The target is the cell fate regulator YlbF from Oscillospiraceae, a member of the YheA/YmcA/DUF963 family. Its site is a helical surface combining acidic and polar side chains with a hydrophobic patch, and the binder is a 119-residue nanobody. All structures and binding changes described here are computed predictions, not experimental observations.

Target sequence: MNVIELTRQLGKAIQEDERYKKYEAACALNDTDTEIQNEIGKFNQMRQDLSVEMRKPDKDADRLTTLDHDIKELYEKIMAMPKMVEYNEAKADIDALMKSVYYILQQSANGEDPETCPAQAPSGCSGSCSTCGGCG

Starting nanobody sequence: QVKLEESGGGLVQAGRSLRLSCAASEHTFSSYSTGWFRQAPGKERESVAVISRRNGRASYADSVKGRFTISRDNAKKTLYLQMNSLKPEDTAVYYCAAIPSDPFGERSWGQGTQVTVSS

Backbone model:
């Protein structure tokens, strides 16, 4: 079996993983929740209102402060909604899985033994570290 | 780029039906959840109905539950909104939307189709 065929099998295994299934279910719940969608619309409208006010030559400092506060408060409200909490937890789990998959593949391409290399970059990788090979 | 084209709007008497269609690009329809939003004059755009790409389930605004049905034909890359028992308050521009996987991500919109319900 060649590299491409094995990679297609890996893709299938990812889609069968419980982390992937949980993430897909959480996305579906958020996409179809009309309350969440309308609250995001309010949030985006307030951000636009703030941007418009900031560009005015006679901008109102009290209005800018109120909008900034209300935007932050609405963001926290949305992020605390149960379906958003579940989404963020599921996203973190699938992101961690994918990070490990990418790291093993990258180490293999760099000549490391895929059977024994760590599934995660070592602690202390700073994002510009050439020895980490992909810490970002 | 995501492109969406709505059709099927028009003038219709209260109590009657319309079916809206939204044609999408091939990639967009397979990769996004999709829905219908509407904007009446002087009002904010609001969600009407959304169908999940992921599990095919639909959700509806309370004001349209039992009257509207959203459906999707993946082979034709077409989203439908069957609107029954239309009321004057359903008068709006109806927009087809592609909803990204990031909840705060930018939605893609069609140009809209006018629905006018006369009393």
């Amino acid at each position: 079996m060649n590299v491409i065929e094995l990679t297609r099998q890996l893709g299938k295994a990812i889609q069968e993983d419980e982390r992937y299934k949980k993430y897909e279910a959480a996305c579906a719940l958020n996409d179809t929740d009309t309350e969440i969608q309308n609250e995001i619309g309010k949030f985006n409208q307030m951000r636009q209102d703030l941007s418009v006010e900031m560009r005015k030559p006679d901008k109102d400092a009290d209005r800018l402060t109120t909008l900034d506060h209300d935007i932050k408060e609405l963001y926290e409200k949305i992020m605390a909604m149960p379906k958003m909490v579940e989404y963020n937890e599921a996203k973190a789990d699938i992101d961690a899985l994918m990070k490990s998959v990418y790291y093993i593949l990258q180490q293999s391409a760099n000549g490391e033994d895929p059977e024994t290399c760590p599934a995660q970059a070592p602690s202390g990788c700073s994002g510009s570290c050439s020895t980490c090979g992909g810490c970002g | 780029q995501v492109k969406l084209e709505e059709s099927g709007g028009g003038l219709v008497q209260a109590g009657r039906s319309l079916r809206l269609s939204c044609a999408a690009s091939e990639h967009t329809f397979s990769s996004y959840s999709t829905g219908w939003f509407r904007q009446a004059p002087g009002k904010e755009r609001e969600s009407v109905a959304v169908i999940s790409r992921r599990n095919g389930r639909a959700s509806y605004a309370d004001s349209v539950k039992g009257r509207f049905t959203i459906s999707r034909d993946n082979a034709k890359k077409t989203l439908y909104l069957q609107m029954n028992s239309l009321k004057p308050e359903d008068t709006a521009v109806y927009y087809c939307a592609a909803i990204p996987s990031d909840p705060f991500g930018e939605r893609s919109w069609g140009q809209g189709t006018q629905v006018t319900v006369s009393s």

Numbering is sequential along each chain, with no antibody scheme. At the start, the nanobody's CDR1 and CDR2 meet the target between E24 and T32, while CDR3 places P103 against target M84 and Y87, and F104 among target F43, Y75, I78 and M79. Each step makes substitutions in the template, the best nanobody so far.

## Step 1: Positions 54 and 103

R to K at position 54 with P to G at position 103 ranks far worse than the template. R54 forms a salt bridge with target E24 and rests on C27, while P103 covers target M84 and Y87. Lysine keeps the charge, but glycine removes a nonpolar ring and may loosen CDR3. The variant cannot be placed reliably, so the cause stays open.

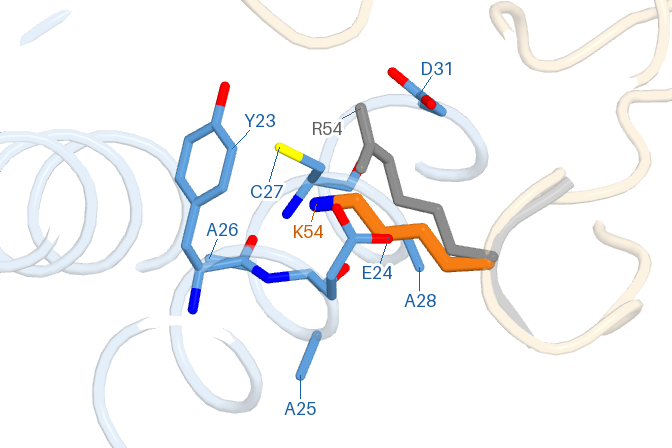
R to K at position 54, overlaid on the template's pose near target E24 and C27, with the old side chain gray, the new one orange and target residues blue. In every panel, a dashed line is a polar contact in that particular model; the text follows the consensus of the predictions, so the two can differ.

## Step 2: Positions 52 and 54

S to L at position 52 and R to S at position 54 are predicted to diminish binding greatly. No dependable pose emerges. In the template, the small S52 sits against target A28, where leucine may not fit, and serine at 54 cannot replace the salt bridge to target E24.

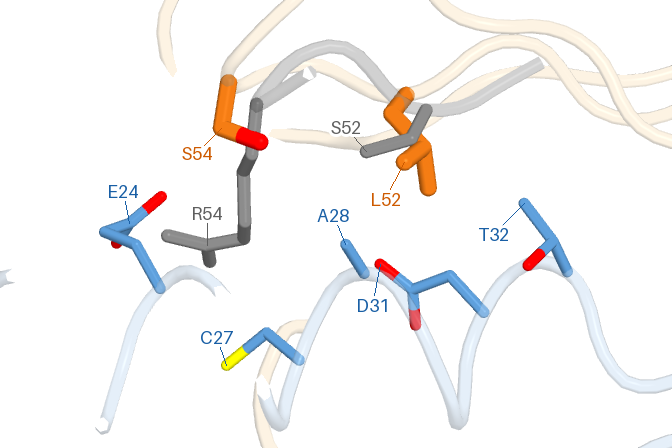
S to L at position 52 and R to S at position 54, with target E24, C27 and A28.

## Step 3: Positions 34, 53, 55 and 101

T to L at position 34, R to K at position 53, N to L at position 55 and S to G at position 101 leave the ranking about the same, and the template stays. Binder positions 34 and 53 make no lasting contact in either form. Position 55 loses a faint touch on target A28, and 101 still grazes target Y87, so little seems to be at stake in this pose.

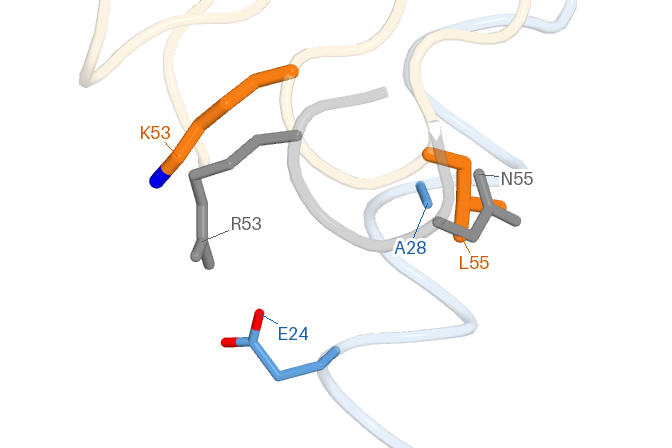
R to K at position 53 and N to L at position 55, with target E24 and A28.

## Step 4: Positions 33, 50, 52 and 103

A variant with S to T at position 33, V to A at position 50, S to T at position 52 and P to L at position 103 underperforms in silico. All four original residues touch the target: S33 hydrogen-bonds to its D31, V50 meets its T32, S52 its A28, and P103 its M84 and Y87. With the new pose uncertain, no single substitution can be blamed.

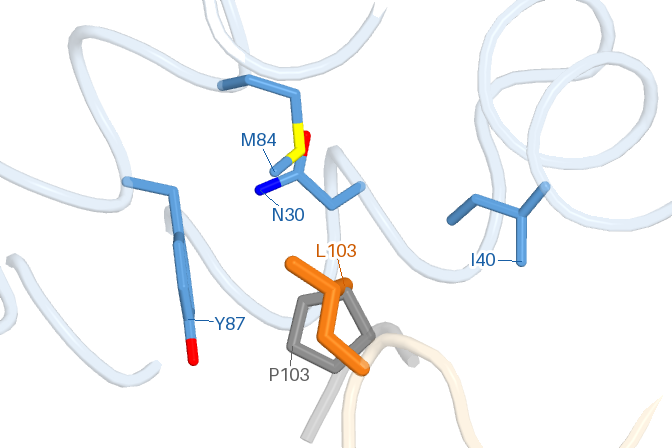
P to L at position 103, with target M84 and Y87.

## Step 5: Positions 33, 52, 55 and 102

S to W at position 33, S to L at position 52, N to Q at position 55 and D to T at position 102 together rank far worse. N55 and D102 offer little contact, but the two serines lie directly against target D31 and A28. Large replacements plausibly crowd that helix, though there is no reliable pose to confirm it.

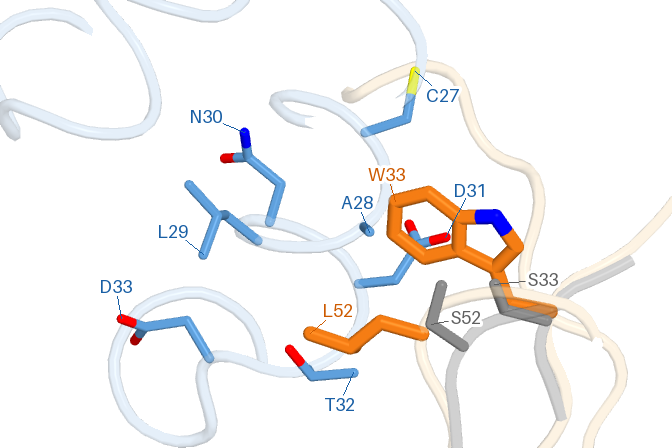
S to W at position 33 and S to L at position 52, overlaid on the template's pose near target A28 and D31.

## Step 6: Positions 50 and 107

Combining V to K at position 50 with R to I at position 107 is predicted to diminish binding sharply. The variant's placement is unresolved. Lysine puts a long, charged chain where valine fits against target T32, and isoleucine's side chain cannot reproduce the hydrogen bond from R107 to target Q37. Either could be costly.

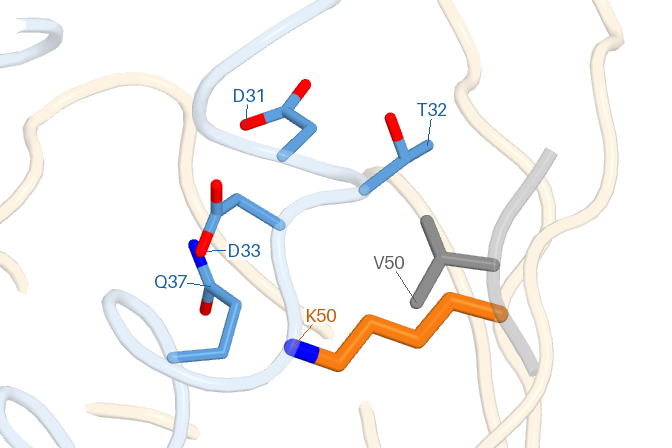
V to K at position 50, with target D31, T32 and Q37.

## Step 7: Position 104

F to L at position 104 ranks about level with the template and is not kept. Leucine retains target Y75 and I78, loses F43 and M79, and picks up I40. The framework gains contacts with target T32, T34 and N38, while binder S33 loses its packing against target D31. The patch appears to accept another sizeable hydrophobic residue, perhaps helped by those framework gains.

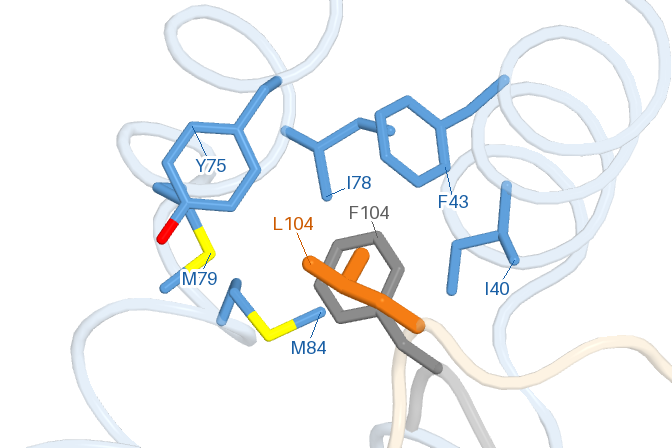
F to L at position 104, with target I40, F43, Y75, I78 and M79.

## Step 8: Positions 50 and 100

V to K at position 50, now with P to R at position 100, ranks worse. P100 only brushes target D31, and although arginine could in principle pair with that acid, no trustworthy pose results. Both variants with lysine at 50 fall behind, suggesting that target T32 prefers a compact neighbour, but neither isolates the substitution.

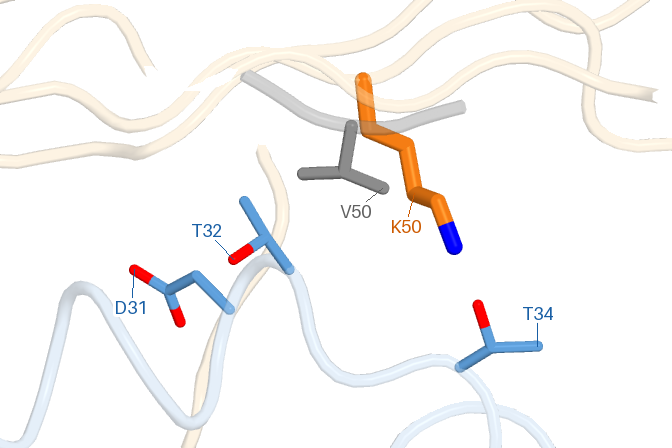
V to K at position 50, with target D31, T32 and T34.

## Step 9: Positions 52, 53, 55 and 99

With S to H at position 52, R to S at position 53, N to A at position 55 and I to P at position 99, the design underperforms heavily in silico. Of the original residues, only S52 is firmly in contact, against target A28. Histidine may be too large there, and proline may distort CDR3 near target D31. The pose is too uncertain to tell.

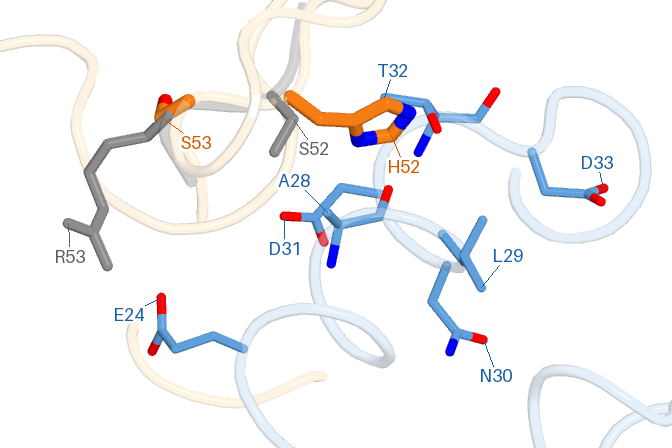
S to H at position 52 and R to S at position 53, overlaid on the template's pose near target E24, A28 and D31.

## Step 10: Position 52

S to T at position 52, alone, ranks better and becomes the template. Threonine still sits on target A28, and its extra methyl group may fill the space more snugly. Elsewhere, binder F104 gains target M84, while R54 loses its packing against target E24. The setback in step 4 therefore probably comes from the accompanying substitutions or from the combination.

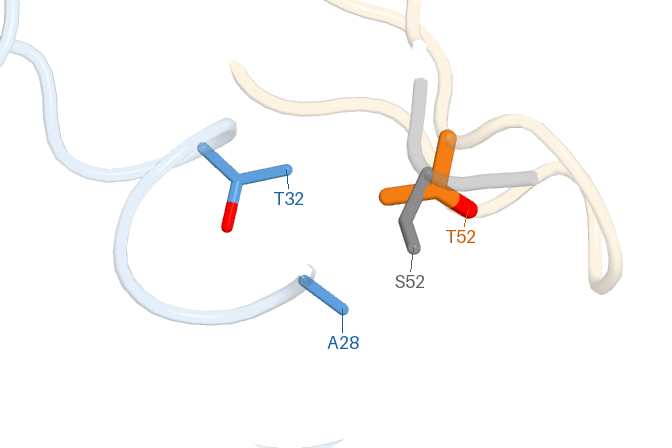
S to T at position 52, with target A28 and T32.

## Step 11: Positions 52 and 53

T to S at position 52 with R to K at position 53 is predicted to diminish binding. Serine merely skims target A28, D31 and T32, and lysine loses the salt bridge that R53 makes to target E24 in this template. Binder S101 also loses a backbone hydrogen bond to target Y87. New packing of R54 against target E24, C27 and A28 apparently does not compensate.

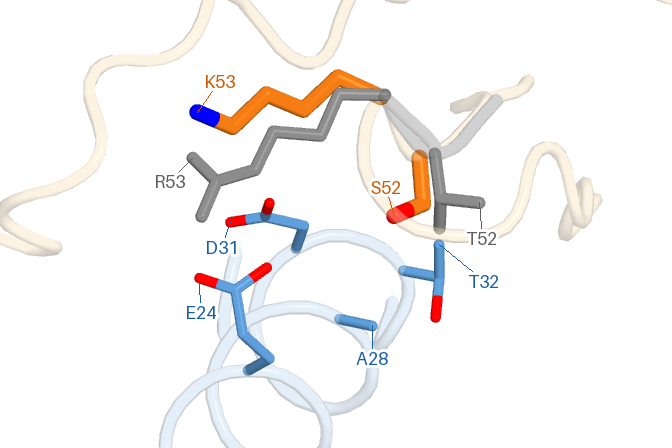
T to S at position 52 and R to K at position 53, with target E24 and A28.

## Step 12: Positions 55 and 57

N to L at position 55 with R to I at position 57 outperforms the template in silico, and both are carried forward. The pose shifts, and two nearly idle positions join the interface. L55 lies against target Y20, K21 and E24, with a backbone hydrogen bond to E24, and I57 covers target E24 and A25. These nonpolar side chains likely suit the aromatic ring and the carbon stems of the charged residues.

Binder T52 now hydrogen-bonds to target E24 as the R53 salt bridge disappears, and S33 loses its hydrogen bond to target D31. Leucine at 55 finds no steady contact in step 3, so its role here may depend on I57, T52 or the shifted pose.

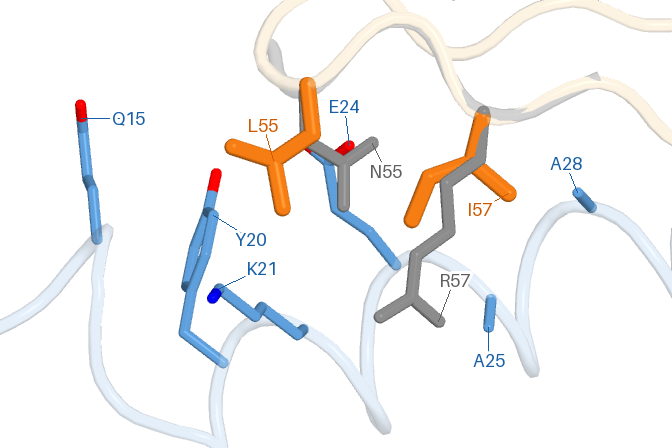
N to L at position 55 and R to I at position 57, with the old binder overlaid on the new pose near target Y20, K21, E24 and A25.

## Step 13: Positions 34, 54, 58 and 107

T to M at position 34, R to V at position 54, A to T at position 58 and R to K at position 107 are predicted to boost binding, giving a new template. Valine keeps the packing on target Q15 and Y20 that R54 has in the shifted pose, and adds a backbone hydrogen bond to target E24. K107 holds the hydrogen bond to target Q37 but gives up a salt bridge to D31.

Binder positions 34 and 58 stay out of contact, while binder E44 gains a hydrogen bond to target N38 and V50 reaches target A28. Credit belongs to the set as a whole.

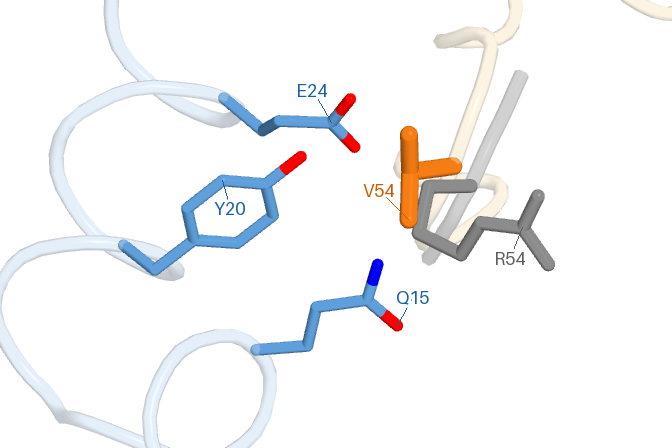
R to V at position 54, with target Q15, Y20 and E24.

## Step 14: Positions 54, 55, 57 and 59

V to Q at position 54, L to A at position 55, I to V at position 57 and S to D at position 59 rank far worse. V57 and D59 preserve their predecessors' contacts. However, Q54 scarcely reaches target Q15 and Y20, A55 lets go of the target, and both backbone hydrogen bonds to target E24 vanish. Binder T52 also leaves target A28. These losses probably outweigh the returning salt bridge from R53 to target E24.

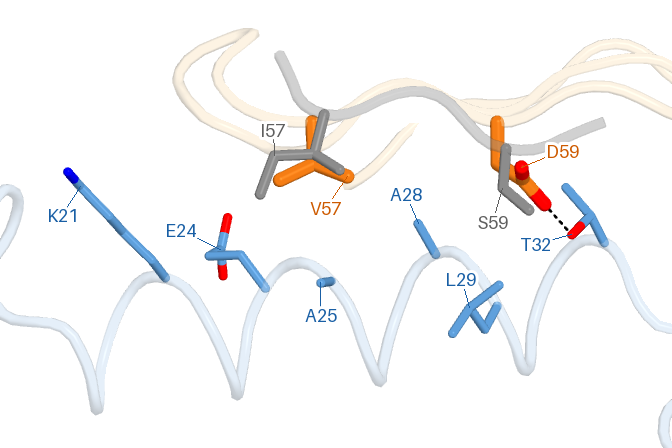
I to V at position 57 and S to D at position 59, with target E24, A25, A28 and T32.

## Step 15: Position 104

F to P at position 104 underperforms by a wide margin in silico. Proline keeps contact with target I40 and F43 and the backbone hydrogen bond to N44, but falls short of Y75, I78 and M79. Since leucine reaches Y75 and I78 and is tolerated on an earlier template, reach across this patch seems to matter more than aromaticity.

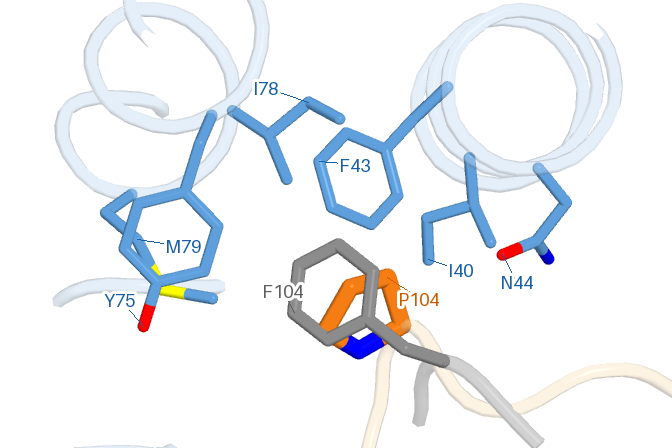
F to P at position 104, with target I40, F43, N44, Y75, I78 and M79.

## Step 16: Positions 53 and 104

R to N at position 53 with F to D at position 104 is predicted to diminish binding severely. The variant has no credible pose. R53 only grazes target E24 in the template, so the likelier cause is aspartate, which removes the phenyl ring and brings a charge to the hydrophobic patch.

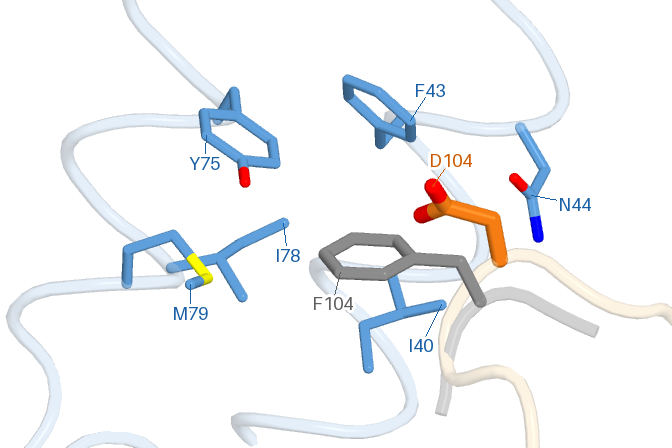
F to D at position 104, overlaid on the template's pose near target F43, Y75, I78 and M79.

## Step 17: Positions 52, 53, 55 and 99

T to Y at position 52, R to K at position 53, L to Y at position 55 and I to E at position 99 rank far worse. The tyrosines find new hydrogen bonds, Y52 to target D31 and Y55 to the backbone of target Q15 and E16, while position 53 remains marginal. But Y52 drops the hydrogen bond to target E24, and E99 puts a negative charge beside target D31, where isoleucine packs in the template. Framework contacts with target T32, T34 and N38 are also lost. Repulsion and a disturbed fit may both contribute.

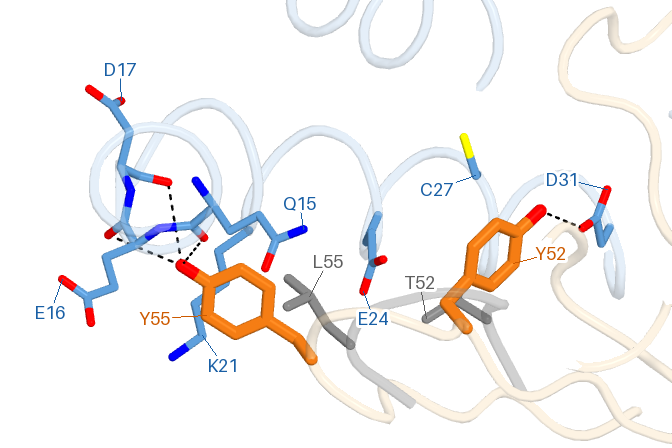
T to Y at position 52 and L to Y at position 55, with target Q15, E16, E24 and D31.

## The resulting design

The best design overall comes from step 13 and ranks far better than the start. It carries the substitutions of steps 10, 12 and 13, and its interface is predicted with confidence.

Final nanobody sequence: QVKLEESGGGLVQAGRSLRLSCAASEHTFSSYSMGWFRQAPGKERESVAVITRVLGITSYADSVKGRFTISRDNAKKTLYLQMNSLKPEDTAVYYCAAIPSDPFGEKSWGQGTQVTVSS

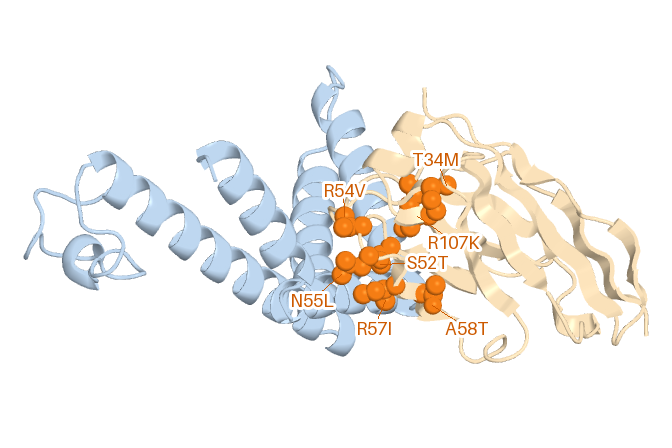
The whole final complex, with the target pale blue, the binder pale orange and side chains that differ from the start as orange spheres.

## What this target wants

The predictions favor two hydrophobic anchors. In CDR3, position 104 needs a sizeable nonpolar side chain for the target patch of I40, F43, Y75, I78 and M79, with P103 alongside on target M84 and Y87. In CDR2, the aliphatic V54, L55 and I57 cover target Q15, Y20, K21, E24 and A25. Target E24 takes hydrogen bonds from this loop, with no salt bridge required.

Between the anchors, the predictions favor compact residues against target A28, D31 and T32: threonine at 52, valine at 50 and serine at 59, with uncharged I99 beside D31. Binder K107 and framework E44, E46 and S47 extend the interface along the target as far as Q37 and N38.

The predictions disfavor proline at 104. On less direct evidence from combined substitutions, they also argue against aspartate at 104, bulky residues at 52, lysine at 50, an acid at 99, and polar or shortened replacements for V54 and L55.